The target was a winged helix-turn-helix transcriptional regulator from Chloroflexota.

Target sequence: MTALVFDALGHPTRREILTLLRAAPMPVGAIADHFPVSRPAISKHLRILQEAGLVNVCEQGTRNIFSINPSGFLEAKGYLEQFWDQALGSFQNFAEGMSGE

Starting antibody Fv (residues marked VH or VL and numbered sequentially along each chain): VH: EVQLVQSGAEVKKPGSSVKVSCKASGYTSTKYYMHWVRQAPGQGLEWIGEISTDSGKTNYNQKFKDRATLTVDKSTSTAYMELSSLRSEDTAVYYCARDTDDDWRFGQIYIWGQGTLVTVSS VL: DIQMTQSPSSVSASVGDRVTITCKASQGIDDNLAWYQQKPGKSPKLLIYAVGNLASGVPSRFSDSGSGTDFTLTISSLQPEDFATYFCQQDYGKEWTFGGGTKVEIK

Co-folded model of the target and the binder:
Amino acid sequence: MTALVFDALGHPTRREILTLLRAAPMPVGAIADHFPVSRPAISKHLRILQEAGLVNVCEQGTRNIFSINPSGFLEAKGYLEQFWDQALGSFQNFAEGMSGE
Amino acid sequence: EVQLVQSGAEVKKPGSSVKVSCKASGYTSTKYYMHWVRQAPGQGLEWIGEISTDSGKTNYNQKFKDRATLTVDKSTSTAYMELSSLRSEDTAVYYCARDTDDDWRFGQIYIWGQGTLVTVSS
Amino acid sequence: DIQMTQSPSSVSASVGDRVTITCKASQGIDDNLAWYQQKPGKSPKLLIYAVGNLASGVPSRFSDSGSGTDFTLTISSLQPEDFATYFCQQDYGKEWTFGGGTKVEIK
């Protein structure tokens, strides 16, 4: 598993940024207006997210517009699904034992 | 190339107000934050506040929020800082500094004005 | 707000000396720390921003390090033009705060 995606997701501010961007693409200033931290602090988070492949940036005039990159989540999803599949199998075995009644 | 040119030095009486201007010259985006900072003689730097030239949203140092007013005139690319109820301890050099909203990767790169000396004499 | 504690307040040094200045933040500020040089009667001049990023035209003898709360500026071999006052600045919070400054004086 690459450390970049999980490191990027490990910070609560970056998760909140992703939640905002799920609703709409935004420039950095609009994102920063939702947080108690400065625009440079938000820019750092966006760079980390972009380097991990979780957001895209597109130039629009003098602005950089950030949006979710859904395909960037595939590596993390795949890793977590390994554990989910194991847990689901254990639940299925438990449920089958109970339904013998 | 962007330069910030501030208004000239001022001498003020206690209790009066001062309004310092900061004009951006050269190529400039209309969407940035302008910051104001002061430095009393022989002392360190003290942040007064910021204004977004896009939204007009302001944030002030709590120390100044009742006396400082930040404004921007987009048509002239000029920012203003007004400080009221002046006291002798407001004697300082006042600086404007701006960022660029289009350089999200580098943050903390600021362009500073030359400073405006405001002297408040009793 | 985020308080910046800078030390020492002054240092007396000779040309060629290594000079080290520290800043400590009252809370984590990641790498949102810049260093400025200021000479009498002049505006602050940016040296290093976002930890590790030298501003344009700044000599390589200037470097910094740190993250979180503890930060260091190093001048590897002091030159005559480096006698000045140095400030750290954080812009992690919406309010900027600055260290108290370190005056680097000729011995």

All structures and binding effects described here were computed, not measured, and would need experimental confirmation.

In design 1, VH D99E + VL D91N made predicted binding stronger than that of the starting Fv. VH E99 in CDR-H3 kept the salt bridge to target R39, and VL N91 in CDR-L3 kept a backbone hydrogen bond to target S38 and packing against P40. The gains lay elsewhere: VH E50 also paired with target R39, and VH F106 met target S43 and K44. These may have outweighed the loss of VH K31 packing on target R63. This design became the current lead.

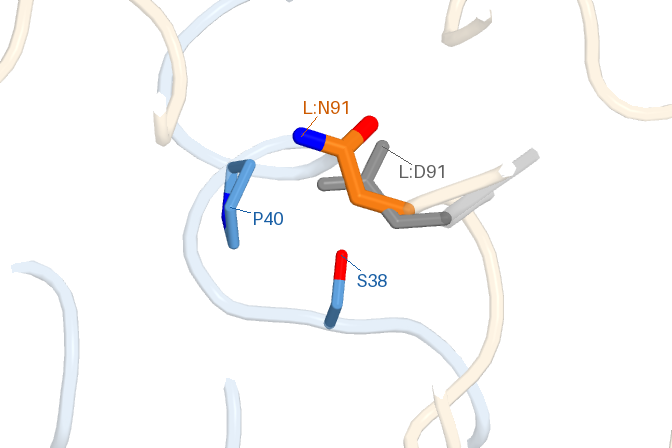
VL D91N near target S38 and P40, with the old side chain gray, the new one orange and target residues blue. The close-ups each come from a single predicted structure, whose polar contacts are dashed; some don't hold up in repeat predictions, and the text doesn't count them.

Design 2, the VH F106I + VL W96R variant, was predicted to engage the target less strongly than the current lead did. VH residue 106 exchanged aromatic packing on target S43, K44 and R47 for a contact with V28. VL W96 had rested on target P40, whereas the arginine brought a positive charge close to target R39. Either lost packing or repulsion could have been responsible, and the pair was not kept.

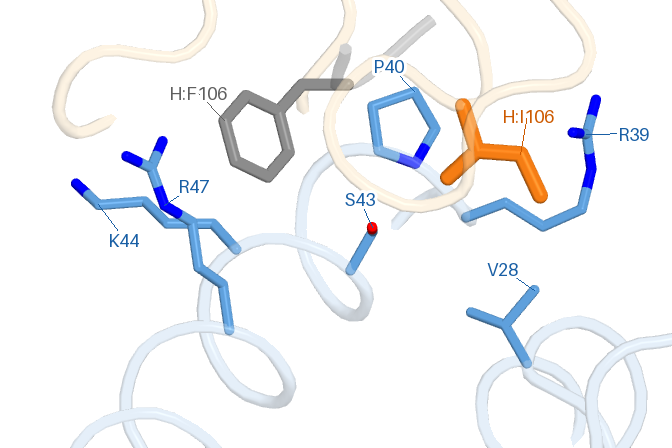
VH F106I among target V28, R39, P40, S43, K44 and R47.

Design 3, with VH D103P + VH I109L + VL D30E + VL W96R, was a stronger predicted hit than the current lead. In CDR-H3, VH P103 packed against target N64 in place of a hydrogen bond, while VH residue 109 still made no consistent contact. In CDR-L1, the longer VL E30 reached target H11 with a new hydrogen bond. VL R96 only grazed target P40. No single substitution could be credited, and all four were carried forward.

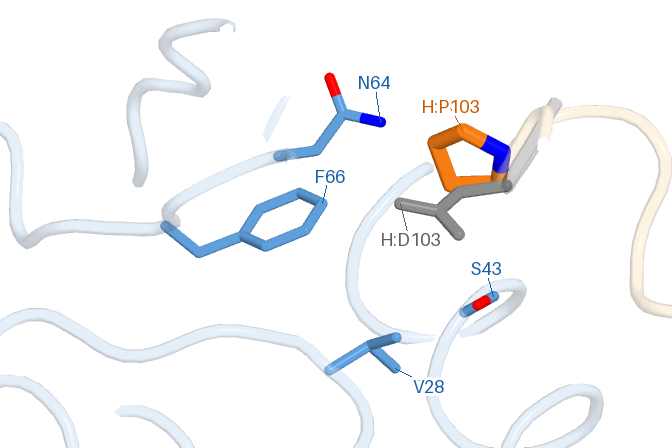
VH D103P with target V28, S43, N64 and F66.

In design 4, VH T53S + VH F106I made modelled binding weaker. VH residue 53, in CDR-H2, had no lasting target contact in either form. VH I106 lay against target V28, R39, P40 and S43, giving up the phenylalanine's contacts with K44 and R47, and VH K57 gained packing on target D33. These contacts did not clearly explain the decline. The current lead was retained.

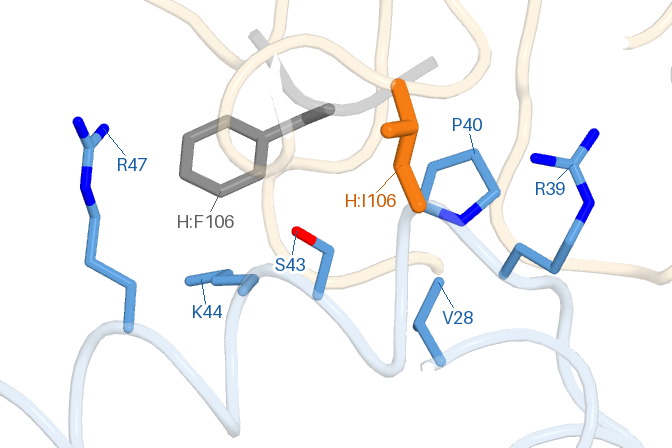
VH F106I beside target V28, R39, P40, S43, K44 and R47.

Design 5, the VH S29F + VH F106I variant, was computed to engage the target more strongly than the current lead did. VH I106 again covered target V28, R39, P40 and S43, and VH W104 now gained a backbone hydrogen bond to target S43 and packing on V57, although VH R105 approached the like-charged target R47. VH residue 29, in CDR-H1, made no steady contact before or after. Designs 4 and 5 differed only at VH positions 29 and 53, suggesting an indirect effect, perhaps on loop conformation. Both substitutions entered the current lead.

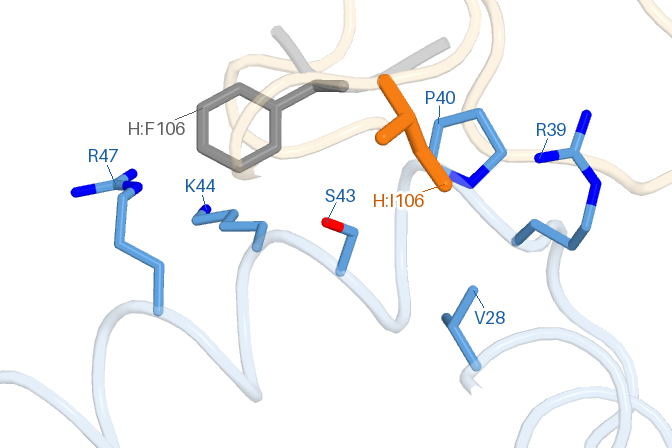
VH F106I and the surrounding target residues, including V28, R39, P40 and S43.

Design 6, with VH E50Q + VH I106K, was a much weaker predicted hit than the current lead. The neutral VH Q50 in CDR-H2 lost the salt bridge to target R39, and VH K106 merely brushed target P40. The bridge from VH D54 to target R63 also disappeared. Removing an acid and adding a base near target R39 probably undermined both charge pairing and hydrophobic packing.

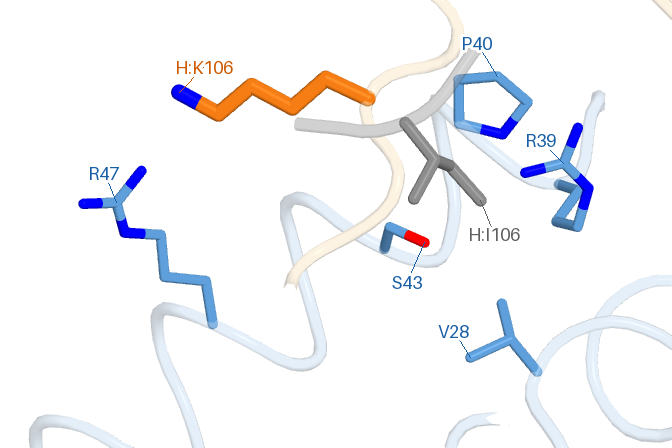
VH I106K with target V28, R39, P40, S43 and R47.

In design 7, VH Y33N + VH E50G made predicted binding far weaker. In the current lead, VH Y33 of CDR-H1 packed against target R39 while VH E50 paired with its charge. The variant could not be placed reliably on the target, so its contacts were unknown. Stripping both an aromatic and an acidic partner from this arginine was a plausible cause.

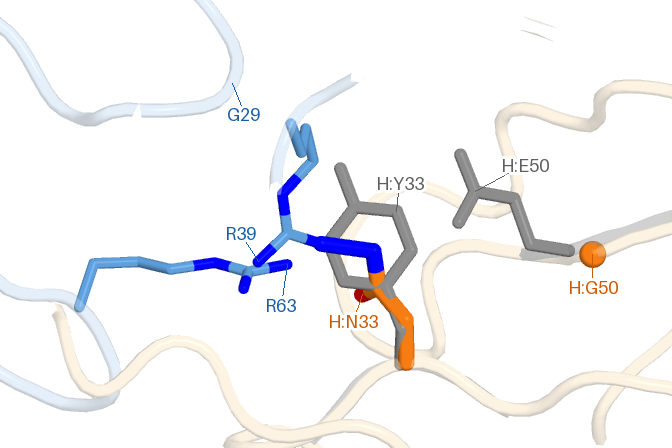
VH Y33N + VH E50G near target G29, R39 and R63.

Design 8, the VH Y33P + VH I106L + VL D31Y + VL N91H variant, was expected to engage the target much less strongly than the current lead did. VH P33 still touched target R39, but VH L106 retained only target S43, hinting that shape mattered as well as hydrophobicity. VL Y31 packed against target K44 without the aspartate's salt bridge, and VL E30 lost its bridge to the same lysine. VL H91 kept the backbone bond to target S38 but left P40. These losses could not be weighed separately.

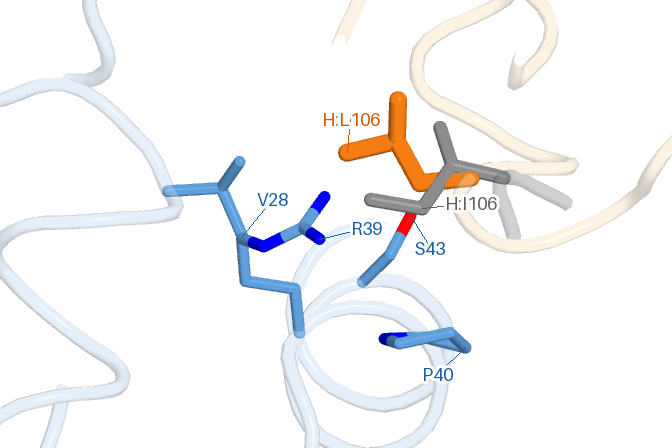
VH I106L beside target V28, R39, P40 and S43.

Design 9, with VH E50D + VH I106Y, was a far weaker computed hit than the current lead. The shorter VH D50 still bridged to target R39, whereas VH Y106 kept target S43 but lost V28, R39 and P40. VH R105 left target R47 and VL Y92 left target A41. A poorly fitting tyrosine or a shortened acid may have shifted the interface, and a new salt bridge between VH K31 and target E59 did not compensate.

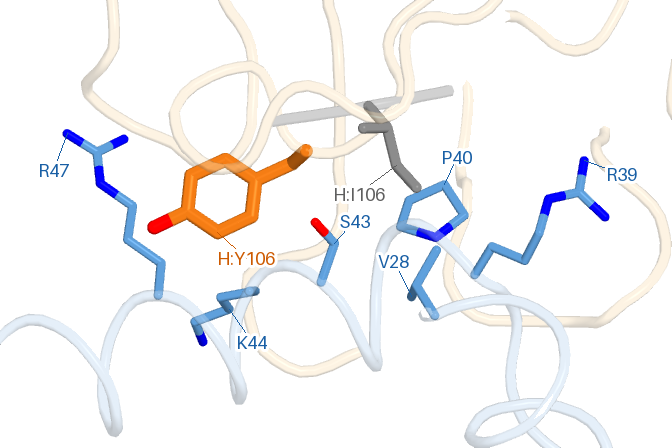
VH I106Y among target V28, R39, P40, S43, K44 and R47.

In design 10, VH E99K + VH R105D made modelled binding much weaker. VH D105 turned a like-charge approach to target R47 into a salt bridge, but VH K99 lost the bridge to target R39, and VH D54 parted from target R63. The cost of reversing a charge beside target R39 probably exceeded any benefit at R47.

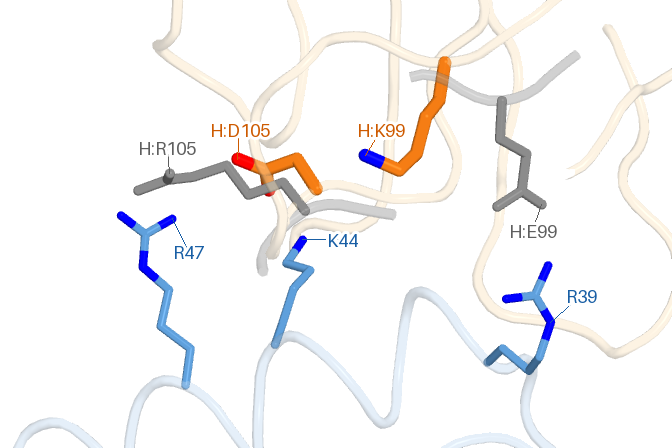
VH E99K + VH R105D with target R39, K44 and R47.

Design 11, the VH R105Q + VH I106T variant, was predicted to engage the target less strongly than the current lead did. VH Q105 removed the like charge near target R47 but also the packing against it. VH T106 hydrogen-bonded to target S43 in place of the isoleucine's broader contacts, and VH W104 lost its backbone bond to that serine. Smaller polar side chains appeared to be a poor exchange for packing here.

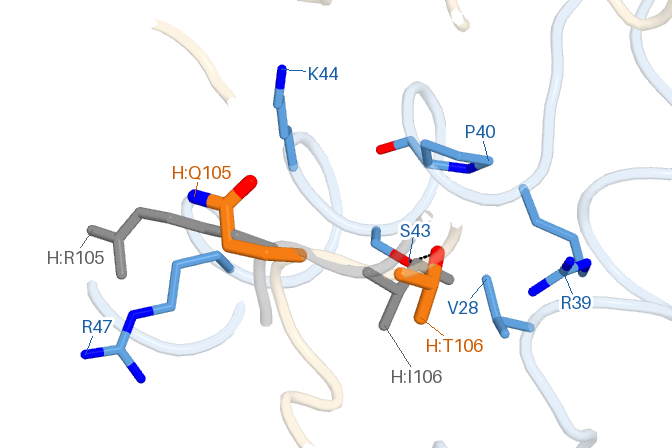
VH R105Q + VH I106T near target V28, R39, P40, S43, K44 and R47.

Design 12, with VH D54E + VH P103Q + VH G107I + VL N91E, was a predicted hit comparable to the current lead. VH E54 touched target R63 without the former salt bridge, and VL E91 kept the backbone bond to target S38 but lost P40. VH I107 lacked even the glycine's faint contact. In return, VH Q103 gained hydrogen bonds and packing with target R47, and VH Q108 met target P40. Gains and losses seemed to cancel, and the current lead stood.

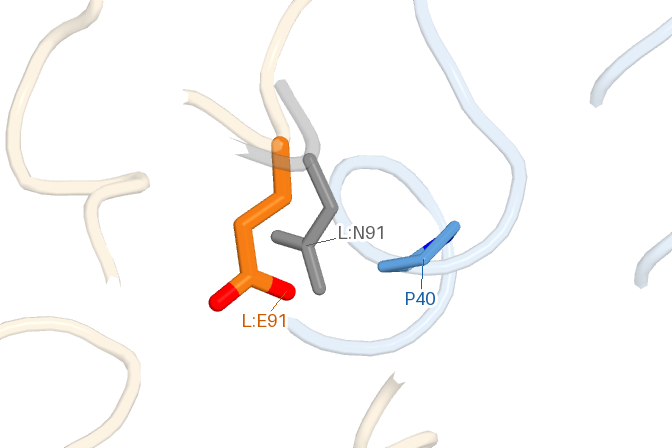
VL N91E next to target P40.

In design 13, VH P103D + VH R105L + VH I106F + VL R96W made predicted binding weaker. Three substitutions restored starting residues: VL W96 regained target P40, VH D103 only skimmed target N64, and VH F106 packed solely on target K44. VH L105 lay against target R47 without repulsion. Relief of two like-charge contacts was thus insufficient, possibly because the isoleucine's packing and the backbone bond from VH W104 to target S43 were lost.

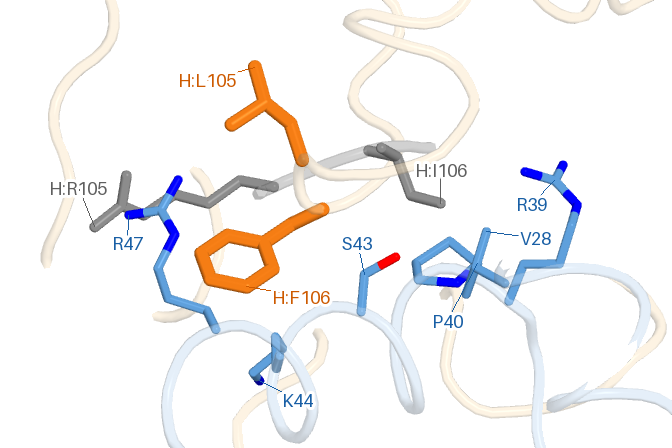
VH R105L + VH I106F with target V28, R39, P40, S43, K44 and R47.

Design 14, the VH E99D + VL D31N + VL Y92L + VL K94R variant, was modelled as engaging the target far less strongly than the current lead did. VH D99 still paired with target R39, but VL N31 reduced the salt bridge with target K44 to a hydrogen bond. In CDR-L3, VL L92 kept its backbone bonds to target S38 but lost A41. VL R94 bonded to the backbone of target D33 instead of V37 and no longer packed on P36. Several modest losses may have accumulated.

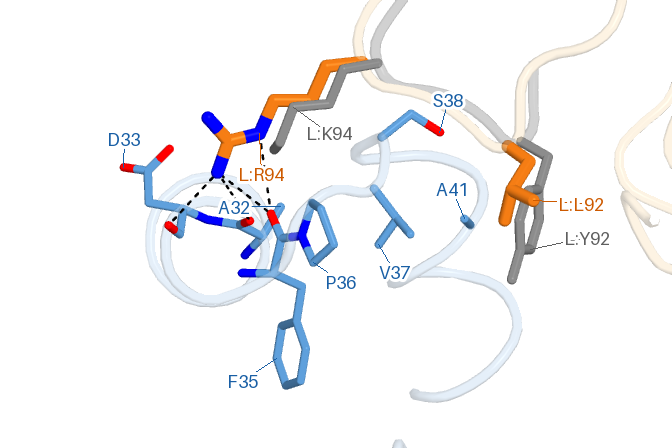
VL Y92L + VL K94R along target A32, D33, F35, P36, V37, S38 and A41.

Design 15, with VH Y33F + VH W104K + VH R105E + VL K94Y, was a much weaker predicted hit than the current lead. VH F33 preserved packing on target R39. VH W104 had covered target L46, R47, Q50, V57 and F66, but neither VH K104 nor VH E105 held any steady contact. VL Y94 still touched target V37 but lacked the lysine's hydrogen bonds to the target backbone at A32, F35 and V37. Two likely anchors had been lost together.

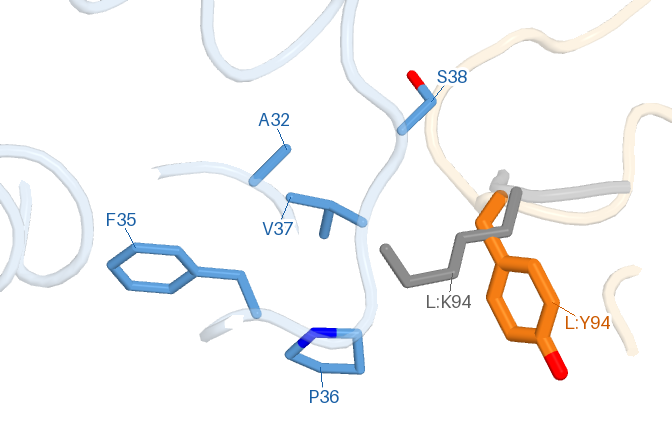
VL K94Y beside target A32, F35, P36, V37 and S38.

In design 16, VH I106R + VL N91W made computed binding far weaker. VL W91 preserved the contacts with target S38 and P40, whereas VH R106 made only glancing ones, and VH W104 lost its bond to target S43. New contacts from VH T30, VH Y33 and VH S52 to target T62 suggested a shifted pose, perhaps because a long cation was ill suited to the site beside target R39.

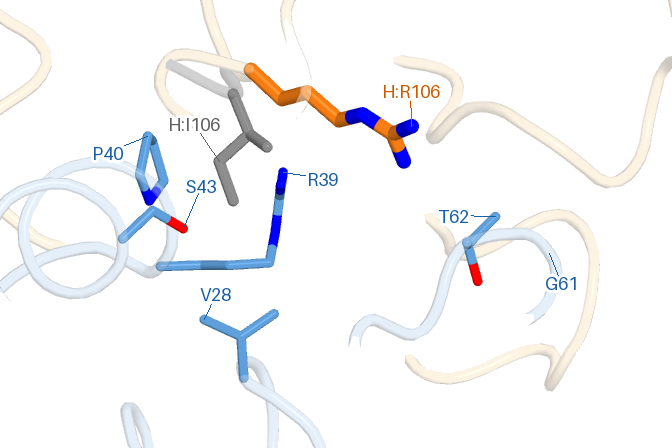
VH I106R among target V28, R39, P40, S43, G61 and T62.

Design 17, the VH Y33F + VH E50D + VH S55T + VL E30R variant, was predicted to engage the target much less strongly than the current lead did. VH F33 kept target R39 and added T62, while VH T55, like the serine, scarcely reached target R63. This time VH D50 failed to bridge to target R39, and VL R30 gave up the bridge to target K44. The two missing charge pairs offered the likeliest explanation.

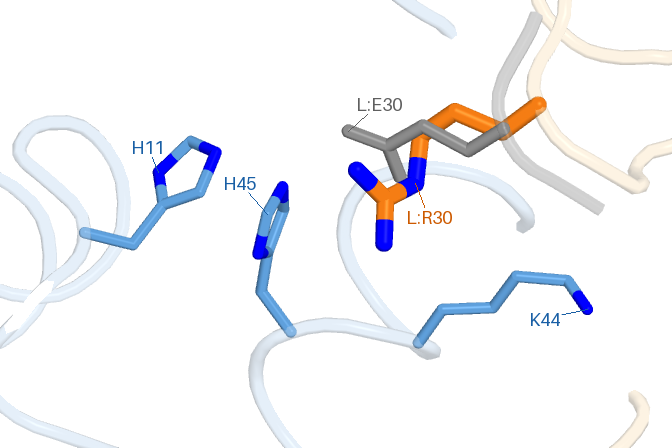
VL E30R with target H11, K44 and H45.

Design 5 was the best overall, with a confidently modelled interface and much stronger predicted binding than the starting Fv. It carried VH S29F + VH D99E + VH D103P + VH F106I + VH I109L + VL D30E + VL D91N + VL W96R.

Final sequence: VH: EVQLVQSGAEVKKPGSSVKVSCKASGYTFTKYYMHWVRQAPGQGLEWIGEISTDSGKTNYNQKFKDRATLTVDKSTSTAYMELSSLRSEDTAVYYCARETDDPWRIGQLYIWGQGTLVTVSS VL: DIQMTQSPSSVSASVGDRVTITCKASQGIEDNLAWYQQKPGKSPKLLIYAVGNLASGVPSRFSDSGSGTDFTLTISSLQPEDFATYFCQQNYGKERTFGGGTKVEIK

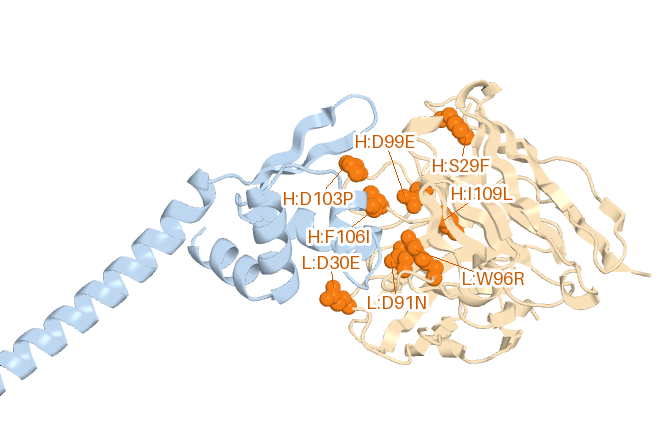
The final complex, with the target pale blue, the binder pale orange and side chains differing from the start as orange spheres.

Because no substitution was tested alone, positional preferences remained inferences. The predictions favored acids facing the target's basic residues: glutamates at VH 50 and VH 99 for target R39, supported by an aromatic ring at VH 33; acids at VL 30 and VL 31 for target K44; and aspartate at VH 54 for target R63. They also favored tryptophan at VH 104 over target L46, V57 and F66, lysine at VL 94 for the target backbone, and VL N91 and VL Y92 around target S38. Isoleucine at VH 106 suited the patch at target V28 and P40, although its standing against phenylalanine depended on the accompanying substitutions. The predictions disfavored designs that removed the acids facing target R39 or K44, placed polar or basic residues at VH 106, or eased repulsion at the expense of CDR-H3 packing.